User: The target is an ABM domain-containing protein from Hyphomicrobiales.

Target sequence: MQSKVIELVSFSLKPSADPGAFLSDNAAVEAFCRGQEGFVSRRLSRDDNGGWVDCVEWESMEAAQAAAKAIGKAEGVGPWLAAIDMDGLAMRHLTVQAAL

Starting nanobody, numbered sequentially: QVQLVESGGGLVQAGGSLRLSCAASGFDDEIYLEYWYRQAPGKEREWVAAIFDGFDRTEYADSVKGRFTISRDNAKNTVYLQMNSLKPEDTAVYYCYVWSGGPYWGQGTQVTVSA

Here is the predicted structure of the unmutated complex.
């Protein structure tokens, strides 16, 4: 059985971006994730300082990596991606070692 | 081995033009998310332009709209930034950035705009 993977992405939005519009545009990313093979769950969170974390669970490393490459052409996600400042964006793929 | 190599920077008078290139090599898949950033002395790096090939879409920072154009030559796997009507405020190191399953940065090319 393949180990599950956590994809942890941290980022800020561009200064010109509206966080409310970003959350509204997120519906397209939800649709993308649900259509991806191996998707398990997702939590998009923010802190008090304008930091965001997108935490996604995948059934496998292969699923996580495929999704990370495919999102750039996913229908409807353009506005959501356009709001993100890629400077300072960090992504980690973490193999789950223990879960409840 | 993945590489991004920027070129085309230099010294130009205000009002002039430059075209920057970013040649990508070693990527396993097509590149769909490509960006230009810049960093002026003593400032944080800031976004300039983006091209989303998968969406046939371009985006620009307000400070460069109407003056800069991002484009891509898929055959050469190269993205361009055409910079027209340059101002001294455009002086910066310009960085190419691509997203391909993760973040990749180039080393940067210097643009200096004299008054």
């Amino acid at each position: 059985m393949q180990s599950k993977v956590i994809e942890l992405v941290s980022f800020s939005l561009k200064p010109s971006a509206d966080p409310g519009a970003f959350l509204s545009d997120n519906a397209a990313v939800e649709a993308f994730c649900r259509g991806q093979e191996g998707f398990v769950s997702r939590r998009l969170s923010r802190d008090d300082n304008g930091g965001w974390v997108d935490c996604v669970e995948w059934e496998s490393m292969e699923a996580a990596q495929a999704a990370a490459k495919a999102i750039g052409k996913a229908e409807g996600v353009g506005p959501w991606l356009a709001a993100i400042d890629m400077d300072g964006l960090a992504m980690r793929h973490l193999t789950v070692q223990a879960a409840l | 081995q993945v590489q991004l190599v920027e070129s085309g920077g230099g010294l130009v008078q205000a009002g002039g033009s430059l075209r920057l290139s970013c040649a990508a090599s070693g990527f396993d898949d097509e590149i769909y998310l490509e960006y230009w950033y810049r960093q002026a002395p003593g400032k944080e790096r800031e976004w300039v332009a983006a091209i989303f090939d998968g969406f046939d879409r371009t985006e620009y920072a307000d400070s460069v709209k109407g003056r800069f154009t991002i484009s891509r030559d898929n055959a050469k796997n190269t993205v361009y930034l055409q910079m027209n009507s340059l101002k001294p405020e455009d002086t910066a190191v310009y960085y190419c950035y691509v997203w391909s399953g993760g973040p990749y940065w180039g080393q940067g090319t210097q643009v200096t705009v004299s008054a």

Advisor: Every structure and binding outcome here is a computed prediction, not a measurement.

User: What does Y35→K + E59→W do to the nanobody?

Advisor: Y35 in CDR1 rests against target M86, and E59 in CDR2 grazes target A82. The pair is predicted to diminish binding sharply, and no reliable pose emerges. A charged lysine may be a poor partner for nonpolar methionine, though the bulky tryptophan could also be responsible. The starting design remains the reference.

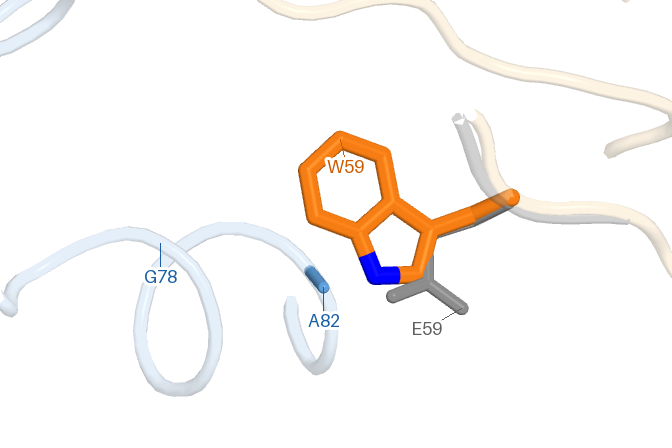
E59→W overlaid on the earlier pose near target G78 and A82, with the old side chain gray, the new one orange and target residues blue. In every panel, a dashed line is a polar contact in that particular model; the text goes by what most predictions agree on, which may be fewer bonds.

User: And T58→I + S100→Y?

Advisor: T58 in CDR2 has no lasting target contact, while S100 in CDR3 just brushes target K69. This is a predicted gain, and the variant becomes the reference. Y100 lies against K69, binder D28 takes over the K69 salt bridge from D29, and binder G101 gains a backbone hydrogen bond with target A68. I58 makes no steady contact. An aromatic ring plausibly suits the lysine's long carbon chain, but neither mutation is tested alone.

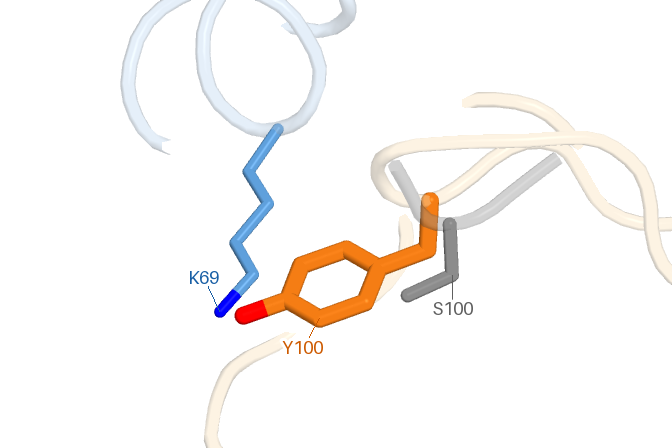
S100→Y beside target K69.

User: How about Y97→S + G101→R?

Advisor: Both are in CDR3: Y97 contacts target M86, and G101 makes that bond to A68. The variant is less likely to bind, by the model. The pose shifts, S97 hardly reaches M86, and D28 loses its salt bridge. R101 presses on target A68 and K69, bringing two positive charges together. Repulsion and lost packing may both contribute.

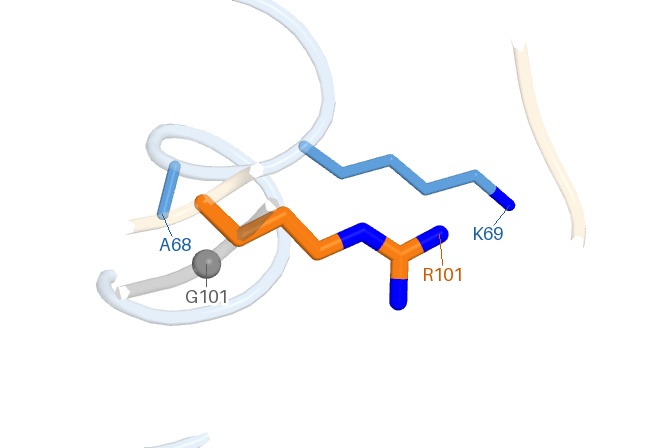
G101→R beside target A68 and K69.

User: What happens with Y35→R + Y100→L?

Advisor: These tyrosines cover target M86 and K69, respectively. Replacing them brings a large predicted loss, with no dependable pose. Both variants with a positive charge at binder position 35 fare this way, suggesting that M86 favors an uncharged ring, although each carries a second mutation.

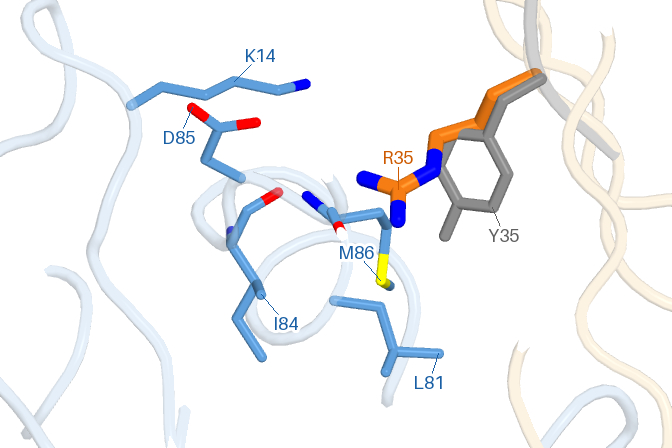
Y35→R overlaid on the earlier pose near target K14, L81, I84, D85 and M86.

User: And D28→Y + G101→R?

Advisor: D28 in CDR1 pairs with target K69, and G101 bonds to the target backbone at A68. The model makes this variant far less likely to bind. Y28 finds no steady partner, and R101 only skims target K69 and M91. Binder D29 resumes its salt bridge to K69, apparently without making up for losing D28 and the small, flexible glycine.

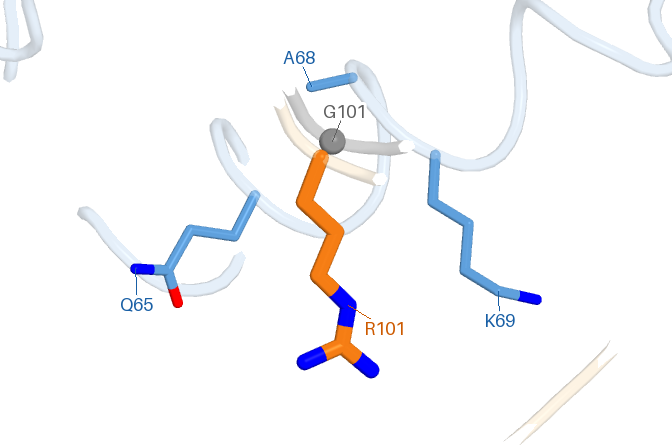
G101→R near target Q65, A68 and K69.

User: What about D53→T alone?

Advisor: D53 in CDR2 lightly touches target A74 and G78. The mutation is predicted to boost binding and joins the reference. T53 has no steady target contact, and G101 loses its bond to A68, so the contacts do not explain the gain. Shedding a charge near an uncharged surface might help.

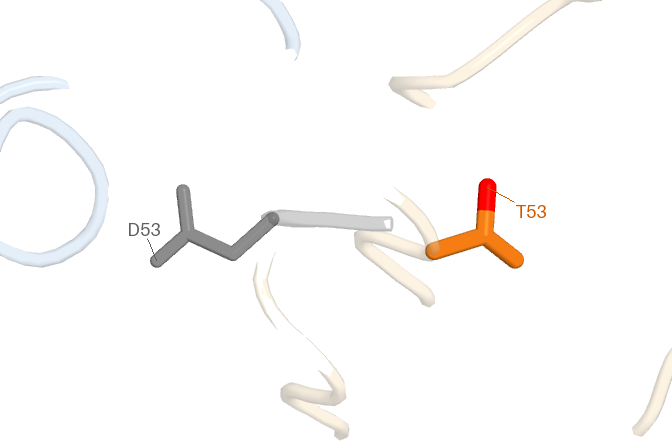
D53→T with the old binder overlaid on the new pose and no target residue close enough to draw.

User: And R57→H?

Advisor: R57 in CDR2 leans on target P79. The result is a predicted loss. H57 merely grazes target A82, and a new salt bridge from binder E59 to target K14 does not compensate. Histidine probably lacks the reach that lets arginine lie against the proline ring.

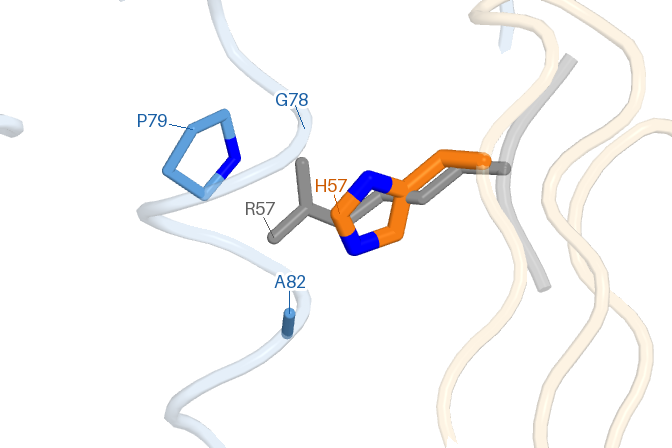
R57→H near target G78, P79 and A82.

User: How does F52→G + W99→N fare?

Advisor: F52 in CDR2 covers target L81 and A82. W99 in CDR3 contacts target L89 and M91 and hydrogen-bonds to the A68 backbone. Predicted binding falls steeply. The nanobody adopts a different pose, with G52 making no steady contact and N99 touching target A90 and bonding backbone to backbone with M91. Removing both aromatics likely strips away the hydrophobic packing that holds the earlier pose.

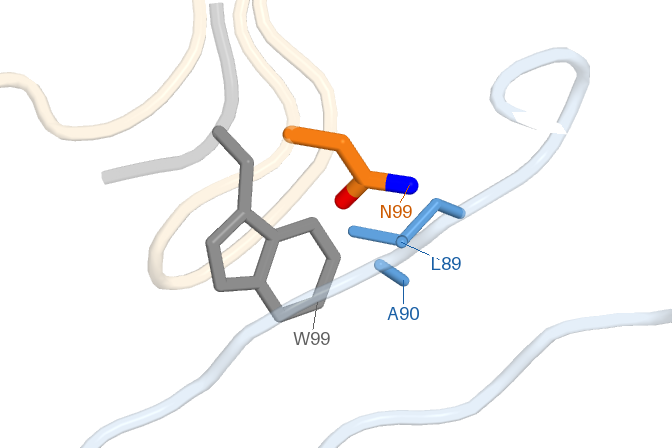
W99→N with the old binder overlaid on the new pose, near target L89 and A90.

User: What does E30→D do?

Advisor: E30 in CDR1 has no steady target partner. Predicted binding is essentially unchanged, so the reference stays. D30 has no partner either, though binder R57 adds a contact with target G78. Shortening a side chain outside the interface while keeping its charge probably matters little.

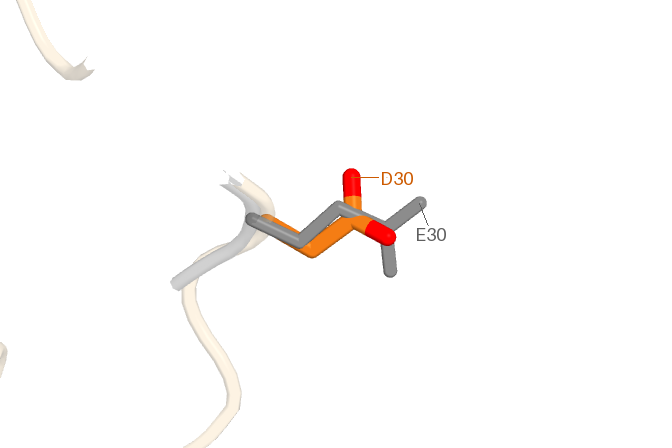
E30→D, with no target residue close enough to draw.

User: And G54→D + G101→L?

Advisor: G54 in CDR2 skims target G72 and K73, and G101 now only brushes target A68, K69 and M91. This is a large predicted loss. L101 settles against A68 and K69, while D54 makes no steady contact. Binder T53 gains a hydrogen bond to the G72 backbone, but binder F55 loses target G72, K73 and V77. Either glycine may allow a loop shape that larger residues disturb.

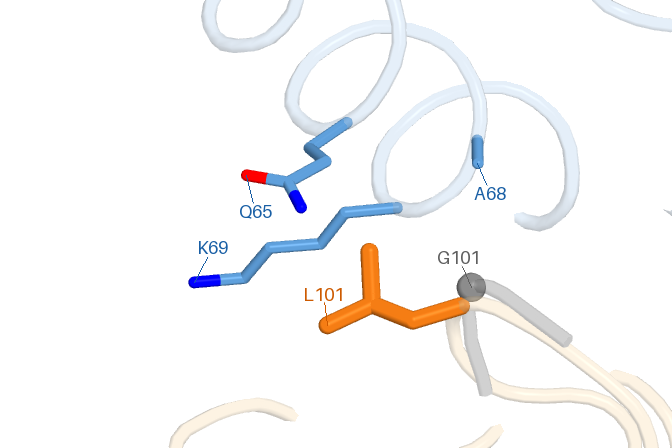
G101→L near target Q65, A68 and K69.

User: What about F52→Y?

Advisor: F52 sits on target L81 and A82. The model finds binding about equally likely, and the mutation is not kept. Y52 retains A82 and hydrogen-bonds to target K14, which also pairs with binder E59. Packing on L81 goes, as does binder R57's contact with target P79, so the polar gains may simply offset the nonpolar losses.

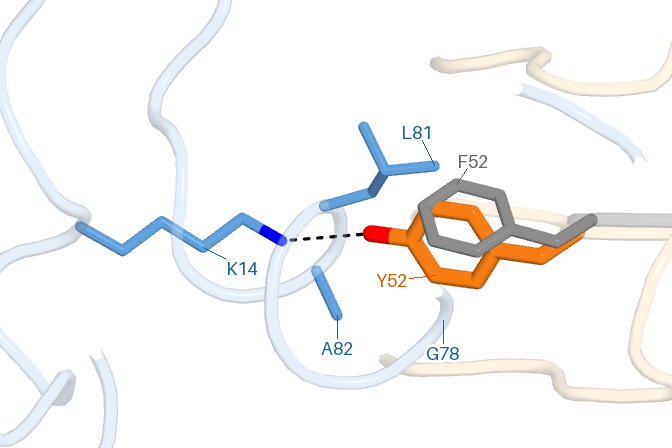
F52→Y near target K14, G78, L81 and A82.

User: And G54→D + R57→N?

Advisor: G54 lies lightly against target G72 and K73, and R57 rests on target P79. The pair is predicted to diminish binding. D54 lacks a steady partner, N57 scarcely reaches target G78 and P79, and binder F55 loses target K73 and L81. Binder D29 gains a salt bridge to K73, and G101 regains its A68 bond. As with histidine, a shorter residue at 57 may leave P79 uncovered, though D54 could share the blame.

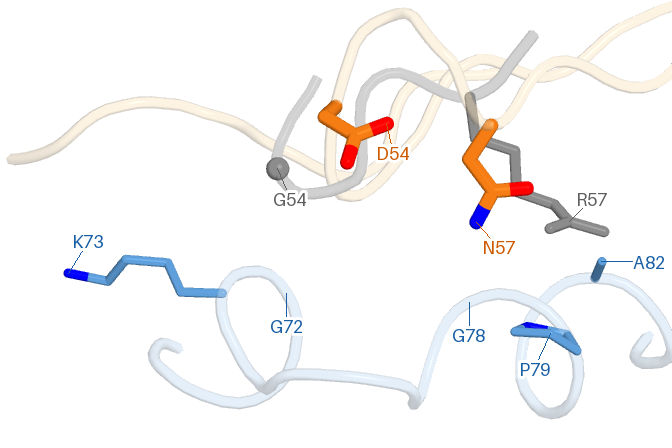
R57→N + G54→D near target G72, K73, G78, P79 and A82.

User: How about L33→K + G54→N?

Advisor: L33 in CDR1 nestles against target G72 and L81, with G54 at the edge of target G72 and K73. The variant is much less likely to bind, by the model, and has no reliable pose. Burying a charge against leucine is probably costly, but the lost glycine may matter too.

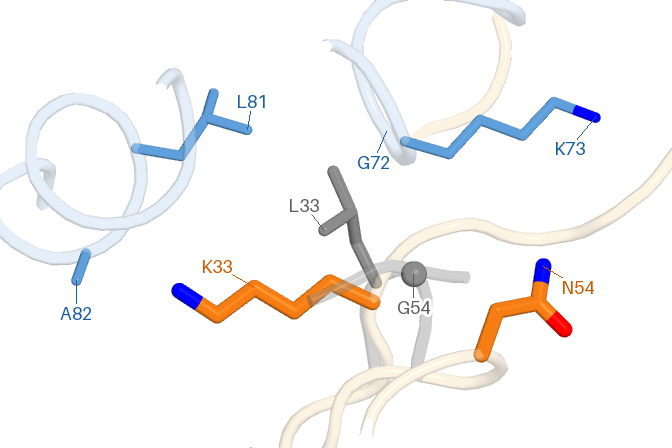
L33→K + G54→N overlaid on the earlier pose near target G72, K73, L81 and A82.

User: And F52→W?

Advisor: Again, the starting point is F52 against target L81 and A82. Predicted binding holds roughly level, and the reference stands. W52 keeps A82, but neither it nor binder L33 packs against L81, and binder R57 loses target P79. The site seems to accept various aromatic rings without rewarding extra size.

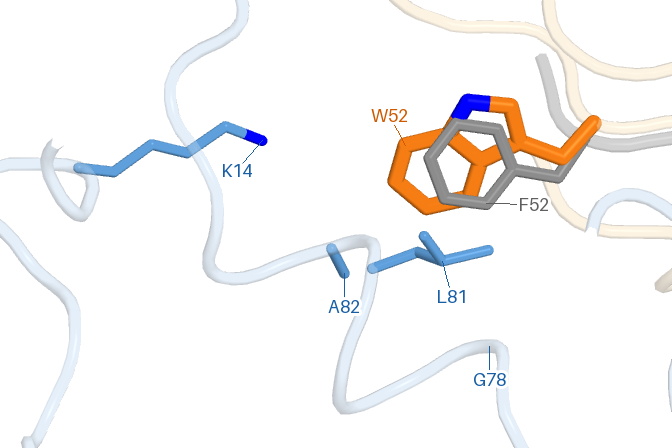
F52→W near target K14, G78, L81 and A82.

User: What comes of F52→Y + Y97→K?

Advisor: F52 contacts target L81 and A82, and Y97 contacts target M86. The outcome is a large predicted loss. Y52 again bonds to target K14, while K97 touches M86 and hydrogen-bonds to its backbone. Since F52→Y alone is neutral, Y97→K is the likely cause. As the serine variant also suggests, M86 seems to favor a broad aromatic face.

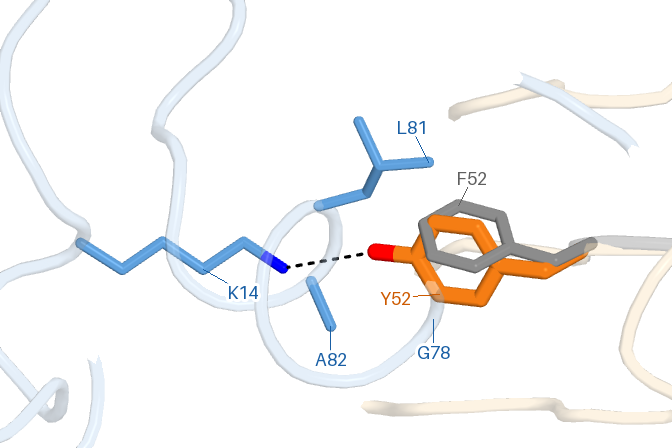
F52→Y near target K14, G78, L81 and A82.

User: And Y32→P + F55→D?

Advisor: Y32 in CDR1 lies on target G72 and K73. F55 in CDR2 spans those two plus target A74, V77, G78 and L81. By the model, this variant is less likely to bind. P32 keeps both contacts and binder D29 pairs with K73, but D55 only grazes target G78 and P79. Either the lost rings or proline's constraint on the loop could be responsible.

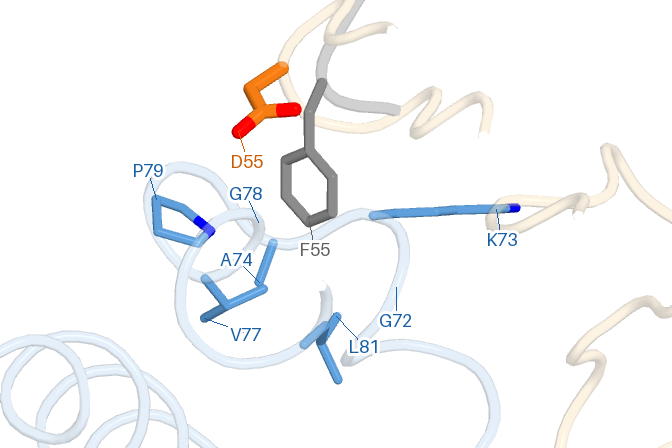
F55→D near target G72, K73, A74, V77, G78, P79 and L81.

User: What about F55→D + W99→F?

Advisor: F55 covers that same stretch, and W99 contacts target L89 and M91 while bonding to the A68 backbone. The pair is predicted to boost binding greatly and becomes the reference. F99 gives up the hydrogen bond but keeps L89 and M91 and adds target I71. D55 again makes only glancing contact, binder F52 and R57 pick up target G78, and G101 recovers its A68 bond. The smaller ring at 99 may fit this hydrophobic patch better, though neither mutation is isolated. F55's broad contact appears dispensable in this combination.

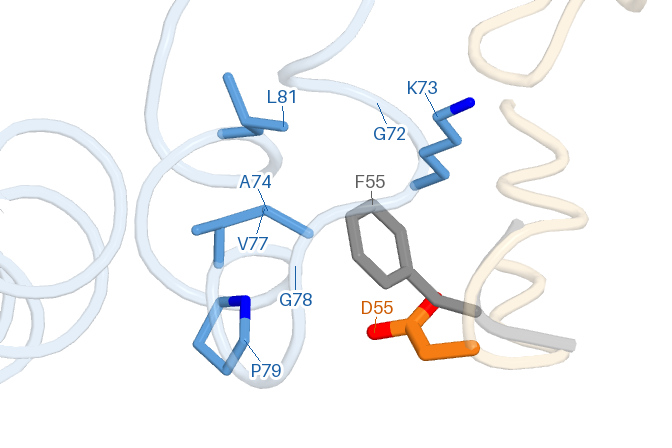
F55→D near target G72, K73, A74, V77, G78, P79 and L81.

User: Which design is best overall, and what does this target want?

Advisor: The best carries D53→T + F55→D + T58→I + W99→F + S100→Y. It has a confidently modelled interface and is far more likely to bind than the start, by the model.

Final sequence: QVQLVESGGGLVQAGGSLRLSCAASGFDDEIYLEYWYRQAPGKEREWVAAIFTGDDRIEYADSVKGRFTISRDNAKNTVYLQMNSLKPEDTAVYYCYVFYGGPYWGQGTQVTVSA

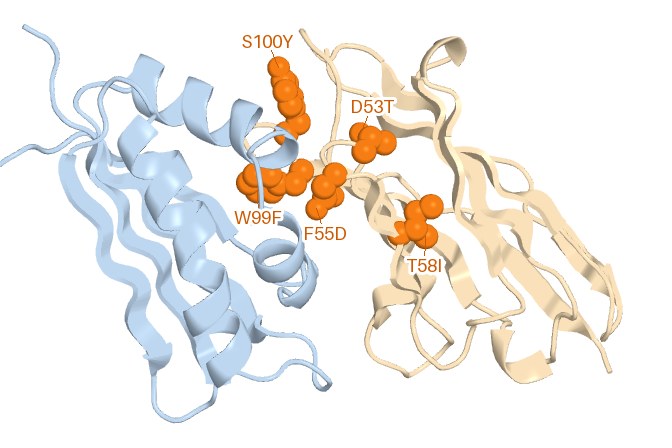
The final complex, with the target pale blue, the binder pale orange and side chains that differ from the start as orange spheres.

The predictions favor aromatic rings on the target's nonpolar patches: binder Y35 and Y97 on M86, F99 on I71, L89 and M91, and F, Y or W at 52 on A82. Binder L33 supplies nonpolar packing on target L81, Y32 covers target G72 and K73, and the long R57 reaches target P79. Target K69 is served by acidic D28 and aromatic Y100.

The nanobody's framework also contributes, though no step varies these residues. Y37 hydrogen-bonds to target D85 and the M86 and D87 backbone, R45 forms a salt bridge with D87, W105 lies against D87, and W47 meets target K14.

The predictions also favor threonine over aspartate at binder position 53, and keeping glycine at 54 and 101. They disfavor positive charges at 33, 35, 97 and 101, shorter side chains at 57, and removing the rings at 52 and 99 together. Most of these warnings come from paired mutations, so the blame on any single position remains an inference.